# Side-chain variants of a minibinder against the toxin HigB-2

The starting design is a 63-residue minibinder with a long first helix, a shorter second helix and a C-terminal loop. Its target is the toxin HigB-2 from Alphaproteobacteria, possibly a single domain of it.

Target sequence: MQTVAETSLFVKQATALFTDDERRDLIDFLATHPQAGDEIPGAGGVRKLRFGAKGKGKRGGARVIYYWYGDDAPIYALLVYGKNERRI

Starting binder: QEEETDEEISRRLLPVLMRMLRELARILRRIRRKRKKNKVTKEDMEELQRFLNKPKEVPPEVQ

In silico complex, binder last:
């Protein structure tokens, strides 16, 4: 399990998209499965992960952009955005 | 048609992401070089902390 470091931007976006429990679940998932996201071509270790909120299924939810270079540094949660920013 | 929304958001966020990546890569490259020499300093860690805590501008429509 690796440490996850959050940027202030990620925290702001995640707070708008998730409950505290959902944010914790996302962080725990990144810490345990850093290679689950798809590498962004040409971005040198930056990955994009689709993370579903509870009850949304695999197709919905948010897109998490994070940096994972290897196991000798923290995973950097850079930003997160969703399709449904208009939602309540 | 839902995939267009994802592409549009990615395009608006790209400048922010590239700026963040450039800054982070510079900081980590320095720390990696100094770690090989056991010379990582308090200043190095403060720079990384500042990066993590610094507010980043996002497109107005996302805020």
């Amino acid at each position: 399990m690796q440490t996850v470091a959050e940027t202030s931007l990620f925290v702001k976006q995640a707070t708008a998209l998730f409950t505290d429990d959902e944010r914790r679940d996302l962080i725990d998932f990144l810490a345990t499965h850093p290679q689950a996201g798809d590498e962004i071509p040409g971005a040198g270790g930056v990955r994009k992960l689709r993370f579903g909120a509870k009850g949304k299924g695999k197709r919905g939810g948010a897109r998490v952009i994070y940096y994972w270079y290897g196991d000798d540094a923290p995973i950097y949660a850079l930003l997160v955005y969703g399709k449904n920013e208009r939602r309540i | 048609q839902e995939e267009e929304t994802d592409e549009e958001i990615s395009r608006r966020l790209l400048p922010v992401l590239m700026r963040m990546l450039r800054e982070l890569a510079r900081i980590l490259r320095r720390i990696r070089r100094k770690r090989k020499k056991n010379k990582v300093t308090k200043e190095d860690m403060e720079e990384l902390q500042r990066f993590l805590n610094k507010p980043k501008e996002v497109p107005p429509e996302v805020q």

Helix 1 lies across the target's strands. At its N-terminal end, binder D6, I9, S10 and L13 gather around target Y81. In the middle, binder L17, M20 and L21 cover a largely aliphatic patch that includes target V46, I65, L78 and L79, and binder L24 and L28 continue onto target Y67 and Y76. Helix 2 and the following loop form backbone hydrogen bonds with target S8 and rest against target L9.

All structures here are computed models, and every effect on binding is predicted from them rather than measured. Each variant is compared with the parent sequence, meaning the best design at that point.

## The middle and C-terminal end of helix 1

The swap M20→L comes out behind in the prediction. Binder M20 lies against target T7 and L78, and the variant has no reliable pose to compare with it. A shorter, branched leucine may span that gap less well, although the cost could depend on the rest of the interface.

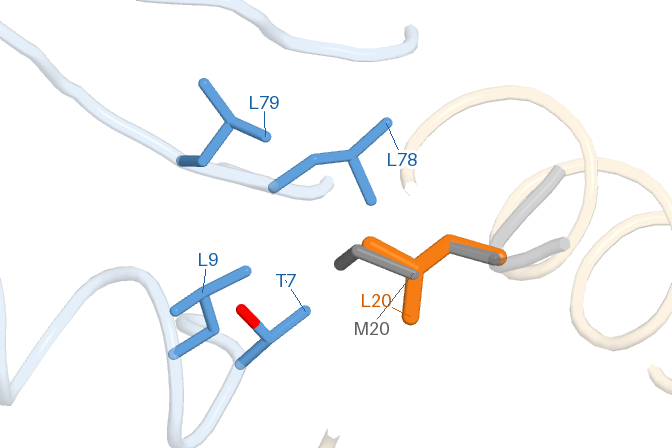
M20→L near target T7, L9, L78 and L79, with the old side chain in gray, the new one in orange and target residues in blue. Only one of the repeated predictions is pictured each time, with dashes for its possible hydrogen bonds; the text goes by what most predictions agree on, which may be fewer bonds.

Together, M20→R and L21→N are predicted to be strongly deleterious. In the parent sequence, M20 covers target T7 and L78 while L21 covers target A43 and V46. The variant cannot be placed with confidence. Burying a charge and an amide on this mostly nonpolar surface is probably costly, but the share of each swap is unknown.

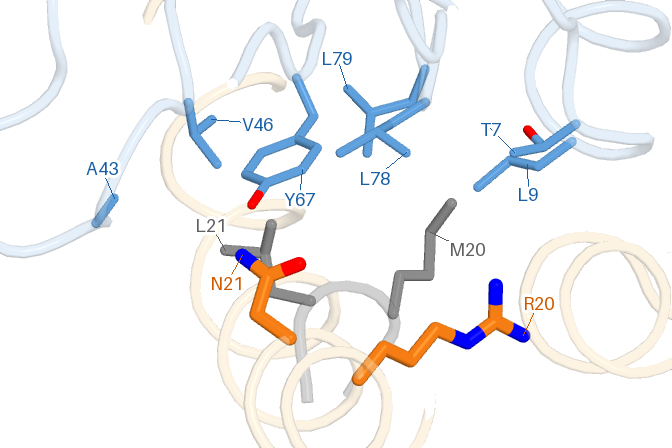
M20→R and L21→N laid onto the parent pose, near target T7, A43, V46 and L78.

For R35→Y, the predicted effect is negative. Binder R35, toward the end of helix 1, donates a hydrogen bond to the backbone of target D72. Tyrosine may be unable to reproduce arginine's flexible reach, though no dependable pose is available to check this.

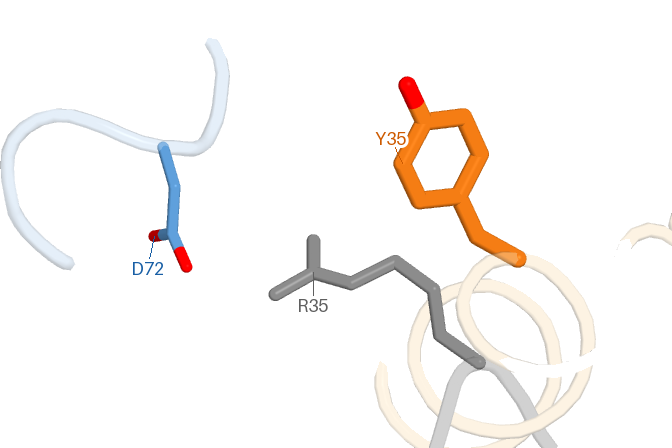
R35→Y beside target D72.

A25→L comes out ahead in the prediction. Binder A25 has no steady contact with the target, whereas leucine reaches target Y67, joining binder L24 and L28 around that ring. Binder L17 also gains contact with target L78, and binder L52 with target T7. The larger side chain plausibly fills unused space beside the hydrophobic face, and L25 is carried forward.

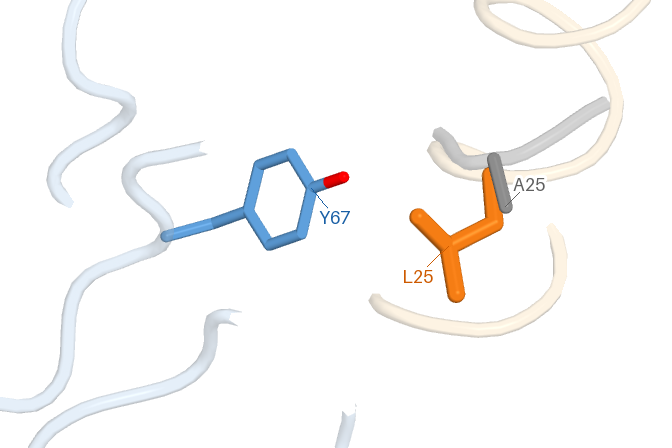
A25→L beside target Y67.

## The N-terminal region and helix 2

D6→W is predicted to be neutral. In the model of this parent sequence, D6 only grazes target Y81 from the start of helix 1. Tryptophan lies against target R63 and Y81, both reasonable partners for an aromatic ring, but the added contact brings no clear advantage and the swap is not kept.

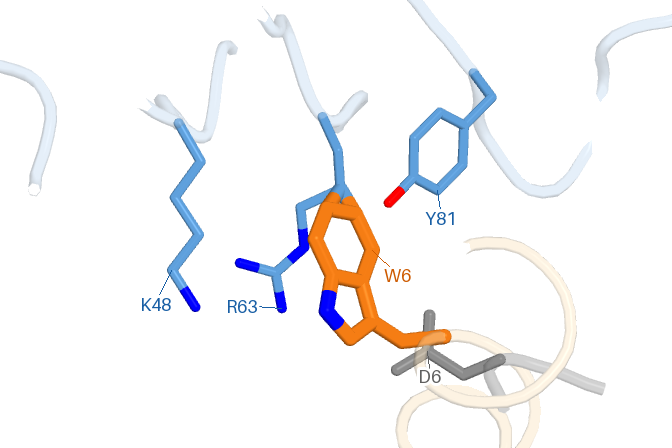
D6→W near target K48, R63 and Y81, with the parent laid onto the variant's pose.

With D6→F, the prediction is essentially unchanged. Phenylalanine replaces the marginal aspartate contact with packing against target R50, R63, Y81 and G82, and binder E2 gains a salt bridge to target R50. The contacts do not explain why this broader footprint fails to help.

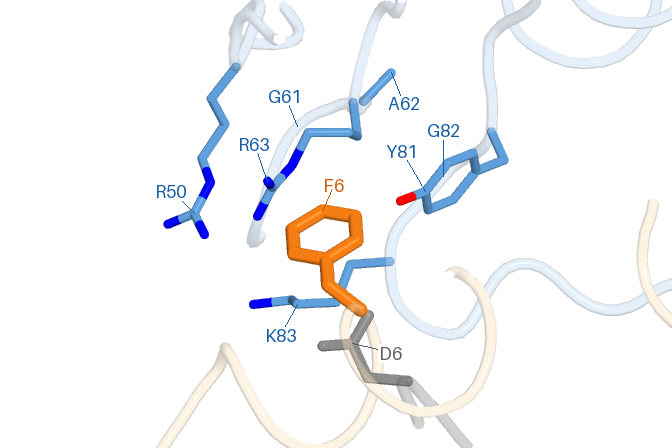
D6→F near target R50, R63, Y81 and G82, with the parent laid onto the variant's pose.

The pair E2→W and L52→N comes out far behind in the prediction. Binder E2, in the N-terminal loop, has no steady partner. Binder L52, in helix 2, sits against target A5, T7 and Y76 and shares a backbone hydrogen bond with target S8. Losing this hydrophobic anchor is a plausible cause, but the pose is uncertain and neither swap is tested alone.

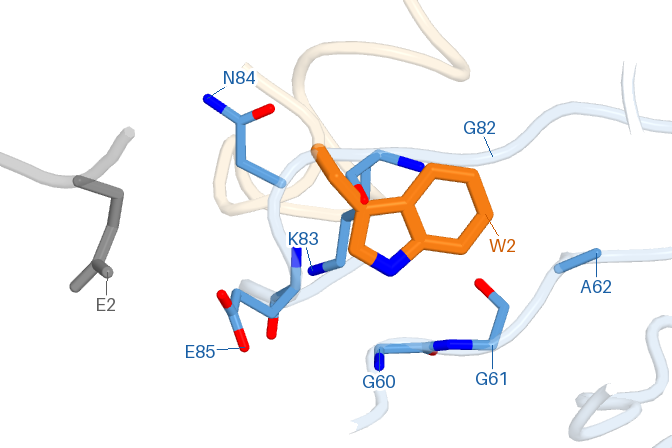
E2→W laid onto the parent pose, near target G61, A62, G82 and K83.

The predicted effect of E2→Q is neutral. Unlike the glutamate, glutamine settles against target K83. A contact between flexible polar side chains at the rim probably contributes little, and the parent sequence keeps E2.

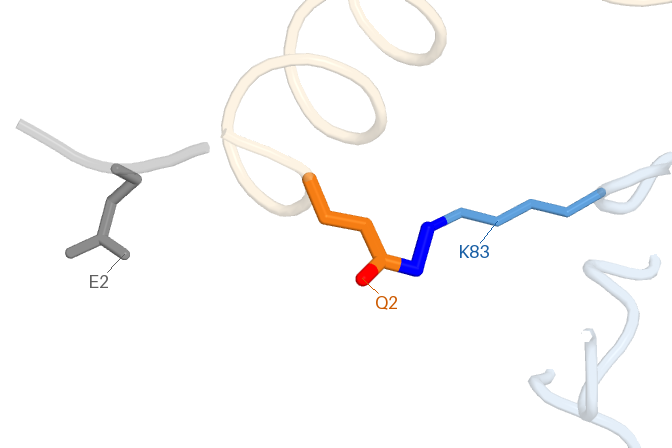
E2→Q beside target K83, with the parent laid onto the variant's pose.

## The surfaces around target L9 and Y81

K56→W is predicted to be beneficial. Both side chains touch target L9 from the binder's C-terminal loop, but an indole offers leucine a broader nonpolar face than lysine does, which may account for the gain. Contacts also appear between binder M20 and target T7 and between binder L48 and target Y76. W56 joins L25 in the parent sequence.

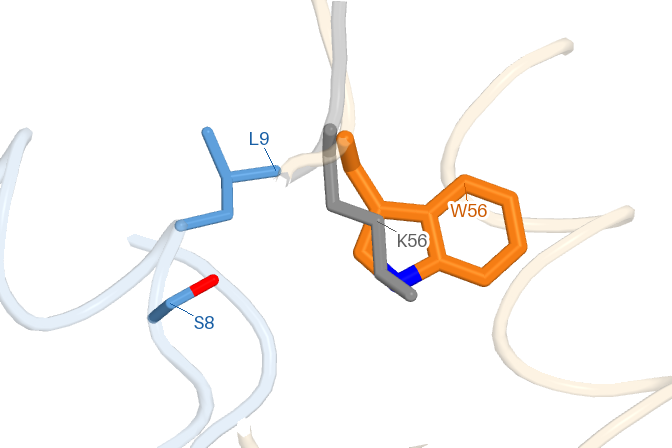
K56→W beside target S8 and L9.

For S10→F, the predicted effect is positive. Binder S10 in helix 1 is hydrogen-bonded to target Y81. Phenylalanine gives up that bond and nestles among target I40, I65 and Y81. Covering this hydrophobic surface appears to be worth more than the small polar interaction, and F10 is retained.

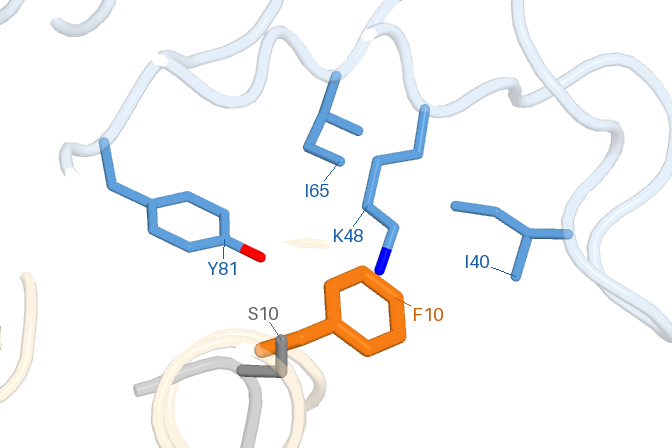
S10→F among target I40, K48, I65 and Y81.

## Around target Y67, Y69 and Y76

L52→F comes out behind in the prediction. Phenylalanine preserves leucine's contacts with target A5, T7, S8 and Y76, and adds a contact with target E6 and further backbone hydrogen bonding to S8. However, binder L24 and L28 both lose target Y67. The bulkier residue on helix 2 may gain local contact at the expense of the seating of helix 1.

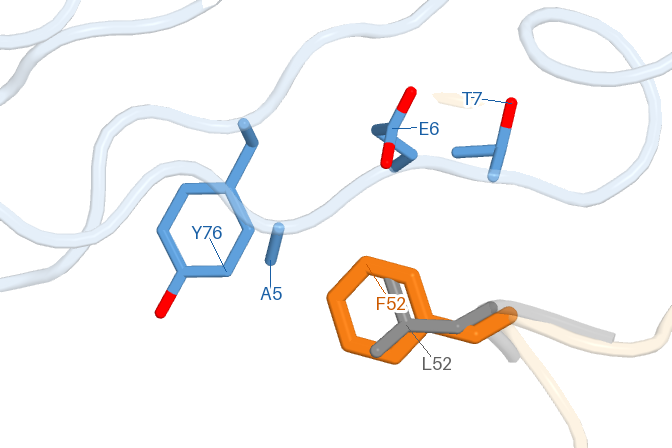
L52→F among target A5, E6, T7 and Y76.

The R32→V variant comes out level with the parent sequence in the prediction. Valine rests on target Y69 as the arginine does, suggesting that this helix 1 position does not need a charge. Binder L28 gains target Y69 and A73, and binder R35 regains its bond to the backbone of target D72, without net benefit. R32 stays.

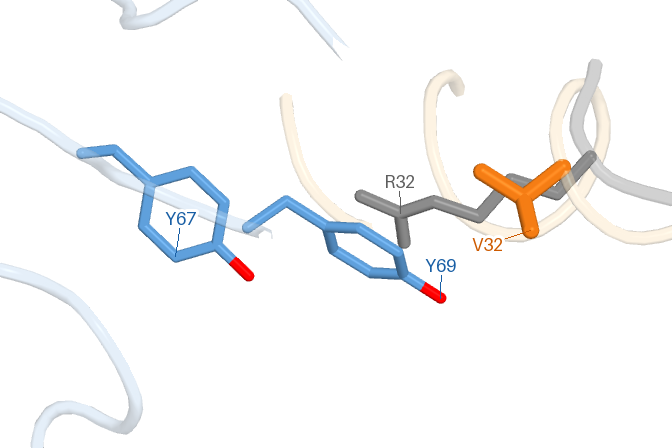
R32→V near target Y67 and Y69.

## The flanks and the central hydrophobic patch

Combining D6→W with P55→Y has a strongly negative predicted effect. In the current parent sequence, D6 forms salt bridges with target K48 and R63 and a hydrogen bond with target Y81, while P55 only brushes target S8. No trustworthy pose emerges for the variant. Proline may help shape the binder's C-terminal loop, and the earlier neutral result for D6→W points toward P55→Y, but that result comes from a different parent sequence and cannot settle the cause.

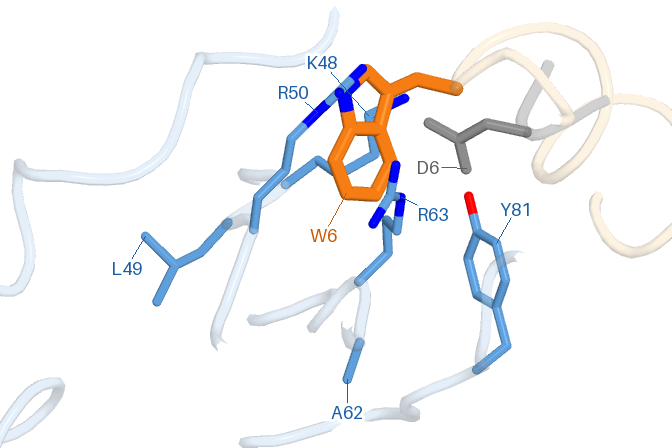
D6→W laid onto the parent pose, near target K48, R50, R63 and Y81.

L17→E is predicted to be highly deleterious. Binder L17 sits at the center of the interface on target I65, L78 and L79. Glutamate instead touches target L9, and the binder shifts. Binder D6 loses target R63 and binder F10 loses target I40, while binder L25, R29 and R32 find new partners in target V46, A43 and G44. The likely cause is that the nonpolar patch cannot accommodate a buried carboxylate.

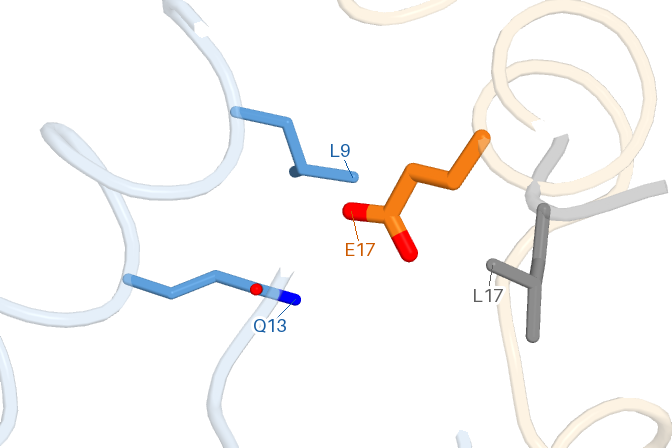
L17→E with target L9 and Q13, the parent laid onto the variant's pose.

L17→I leaves the prediction about the same. Isoleucine holds target I65 and L79 but loses target L78, which binder F51 now touches, and binder M18 and L21 gain target A43. The site seems to tolerate a change of shape when the side chain remains aliphatic. The parent sequence keeps L17.

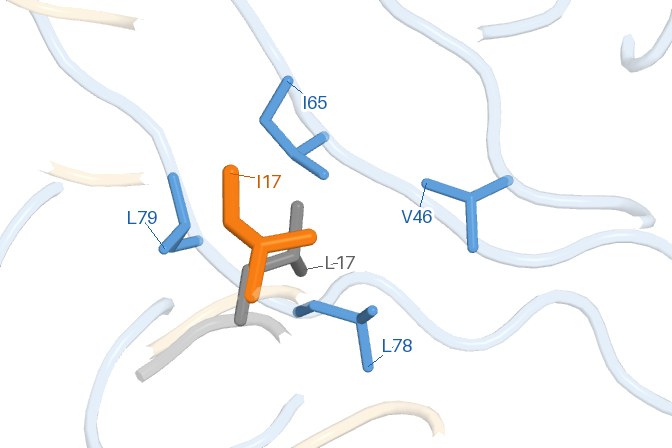
L17→I among target V46, I65, L78 and L79.

Made together, D6→E and M20→L are predicted to be neutral. Glutamate keeps the salt bridge to target K48 and the hydrogen bond to target Y81, and still touches target R63 without pairing with its charge. Leucine retains target L78 but lacks methionine's reach to target T7 and L9. Since M20→L alone is unfavorable in the starting design, either E6 or the swaps adopted since may cushion it here. Neither change is kept.

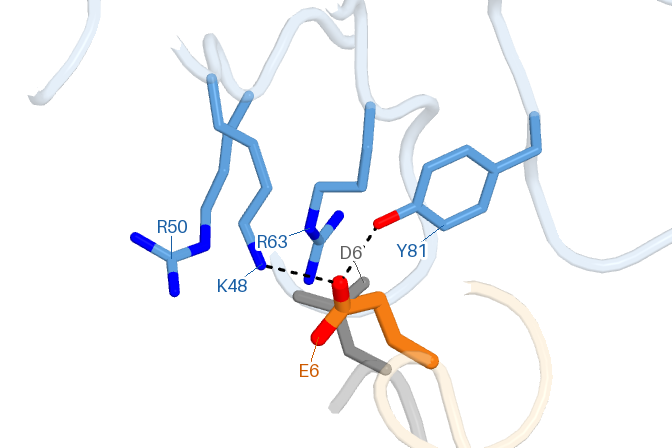
D6→E near target K48, R50, R63 and Y81.

## The edges at target S8 and K83

For N53→H, the predicted effect is neutral. This residue at the end of binder helix 2 bonds to target S8 through its backbone, and histidine does the same. That probably explains why the side chain matters little here, and N53 stays.

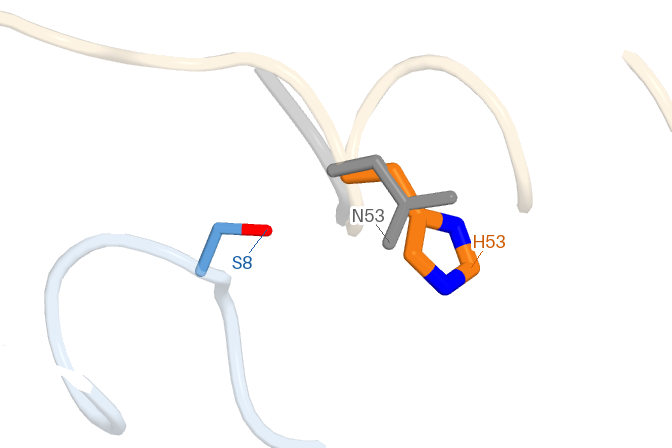
N53→H beside target S8.

The variant with E4→M and D6→W comes out ahead in the prediction. Binder E4, in the N-terminal loop, has no steady contact, whereas M4 makes a backbone hydrogen bond to target K83. Binder W6 exchanges the aspartate's salt bridges and hydrogen bond for broad packing against target G61, A62, R63, Y81, G82 and K83. The two swaps may jointly seat this end of the binder against the target's loops. Neither can take the credit, because D6→W alone is neutral in an earlier parent sequence and E4→M is never isolated. Both are carried forward.

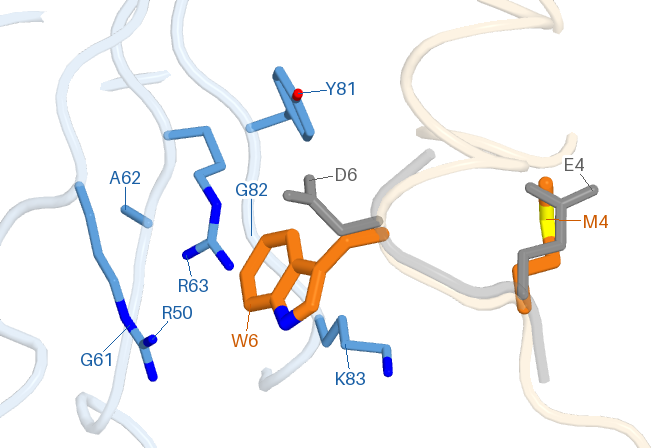
E4→M and D6→W near target G61, A62, R63, Y81, G82 and K83.

## The whole interface

The best design of the series carries E4→M, D6→W, S10→F, A25→L and K56→W. It comes out far ahead of the starting design in the prediction, and its interface is modelled with confidence.

Final binder: QEEMTWEEIFRRLLPVLMRMLRELLRILRRIRRKRKKNKVTKEDMEELQRFLNKPWEVPPEVQ

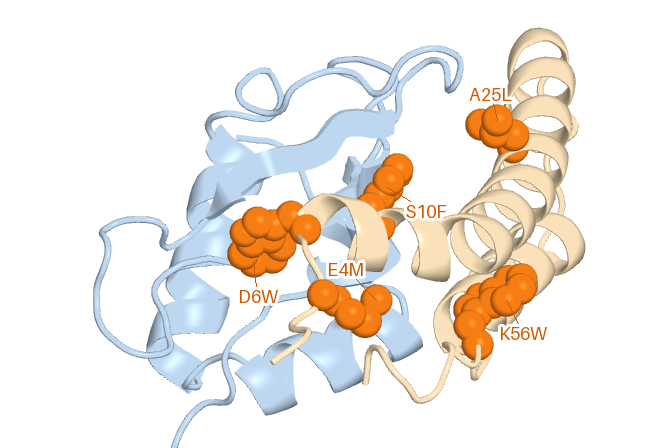
The final complex, with the target in pale blue, the binder in pale orange and side chains that differ from the start as orange spheres.

The predictions favor a continuous hydrophobic face along helix 1. At its center, binder position 17 suits leucine or isoleucine against target I65 and L79, supported by nonpolar residues at 20 and 21, with methionine the safer choice at 20. Leucines at binder positions 24, 25 and 28 surround target Y67, and phenylalanine at 10 covers target I40, I65 and Y81.

On the flanks, the predictions favor leucine over phenylalanine at binder position 52, tryptophan at 56 against target L9, and tryptophan at 6 when accompanied by methionine at 4. Arginine is preferred to tyrosine at 35, while the single swaps tried at 2, 32 and 53 make little difference.

The predictions argue against charged or polar side chains on the central patch, and they suggest caution in replacing binder L52 or P55. They also give no reason to pursue extra contacts for their own sake, especially where added bulk loosens the packing on target Y67.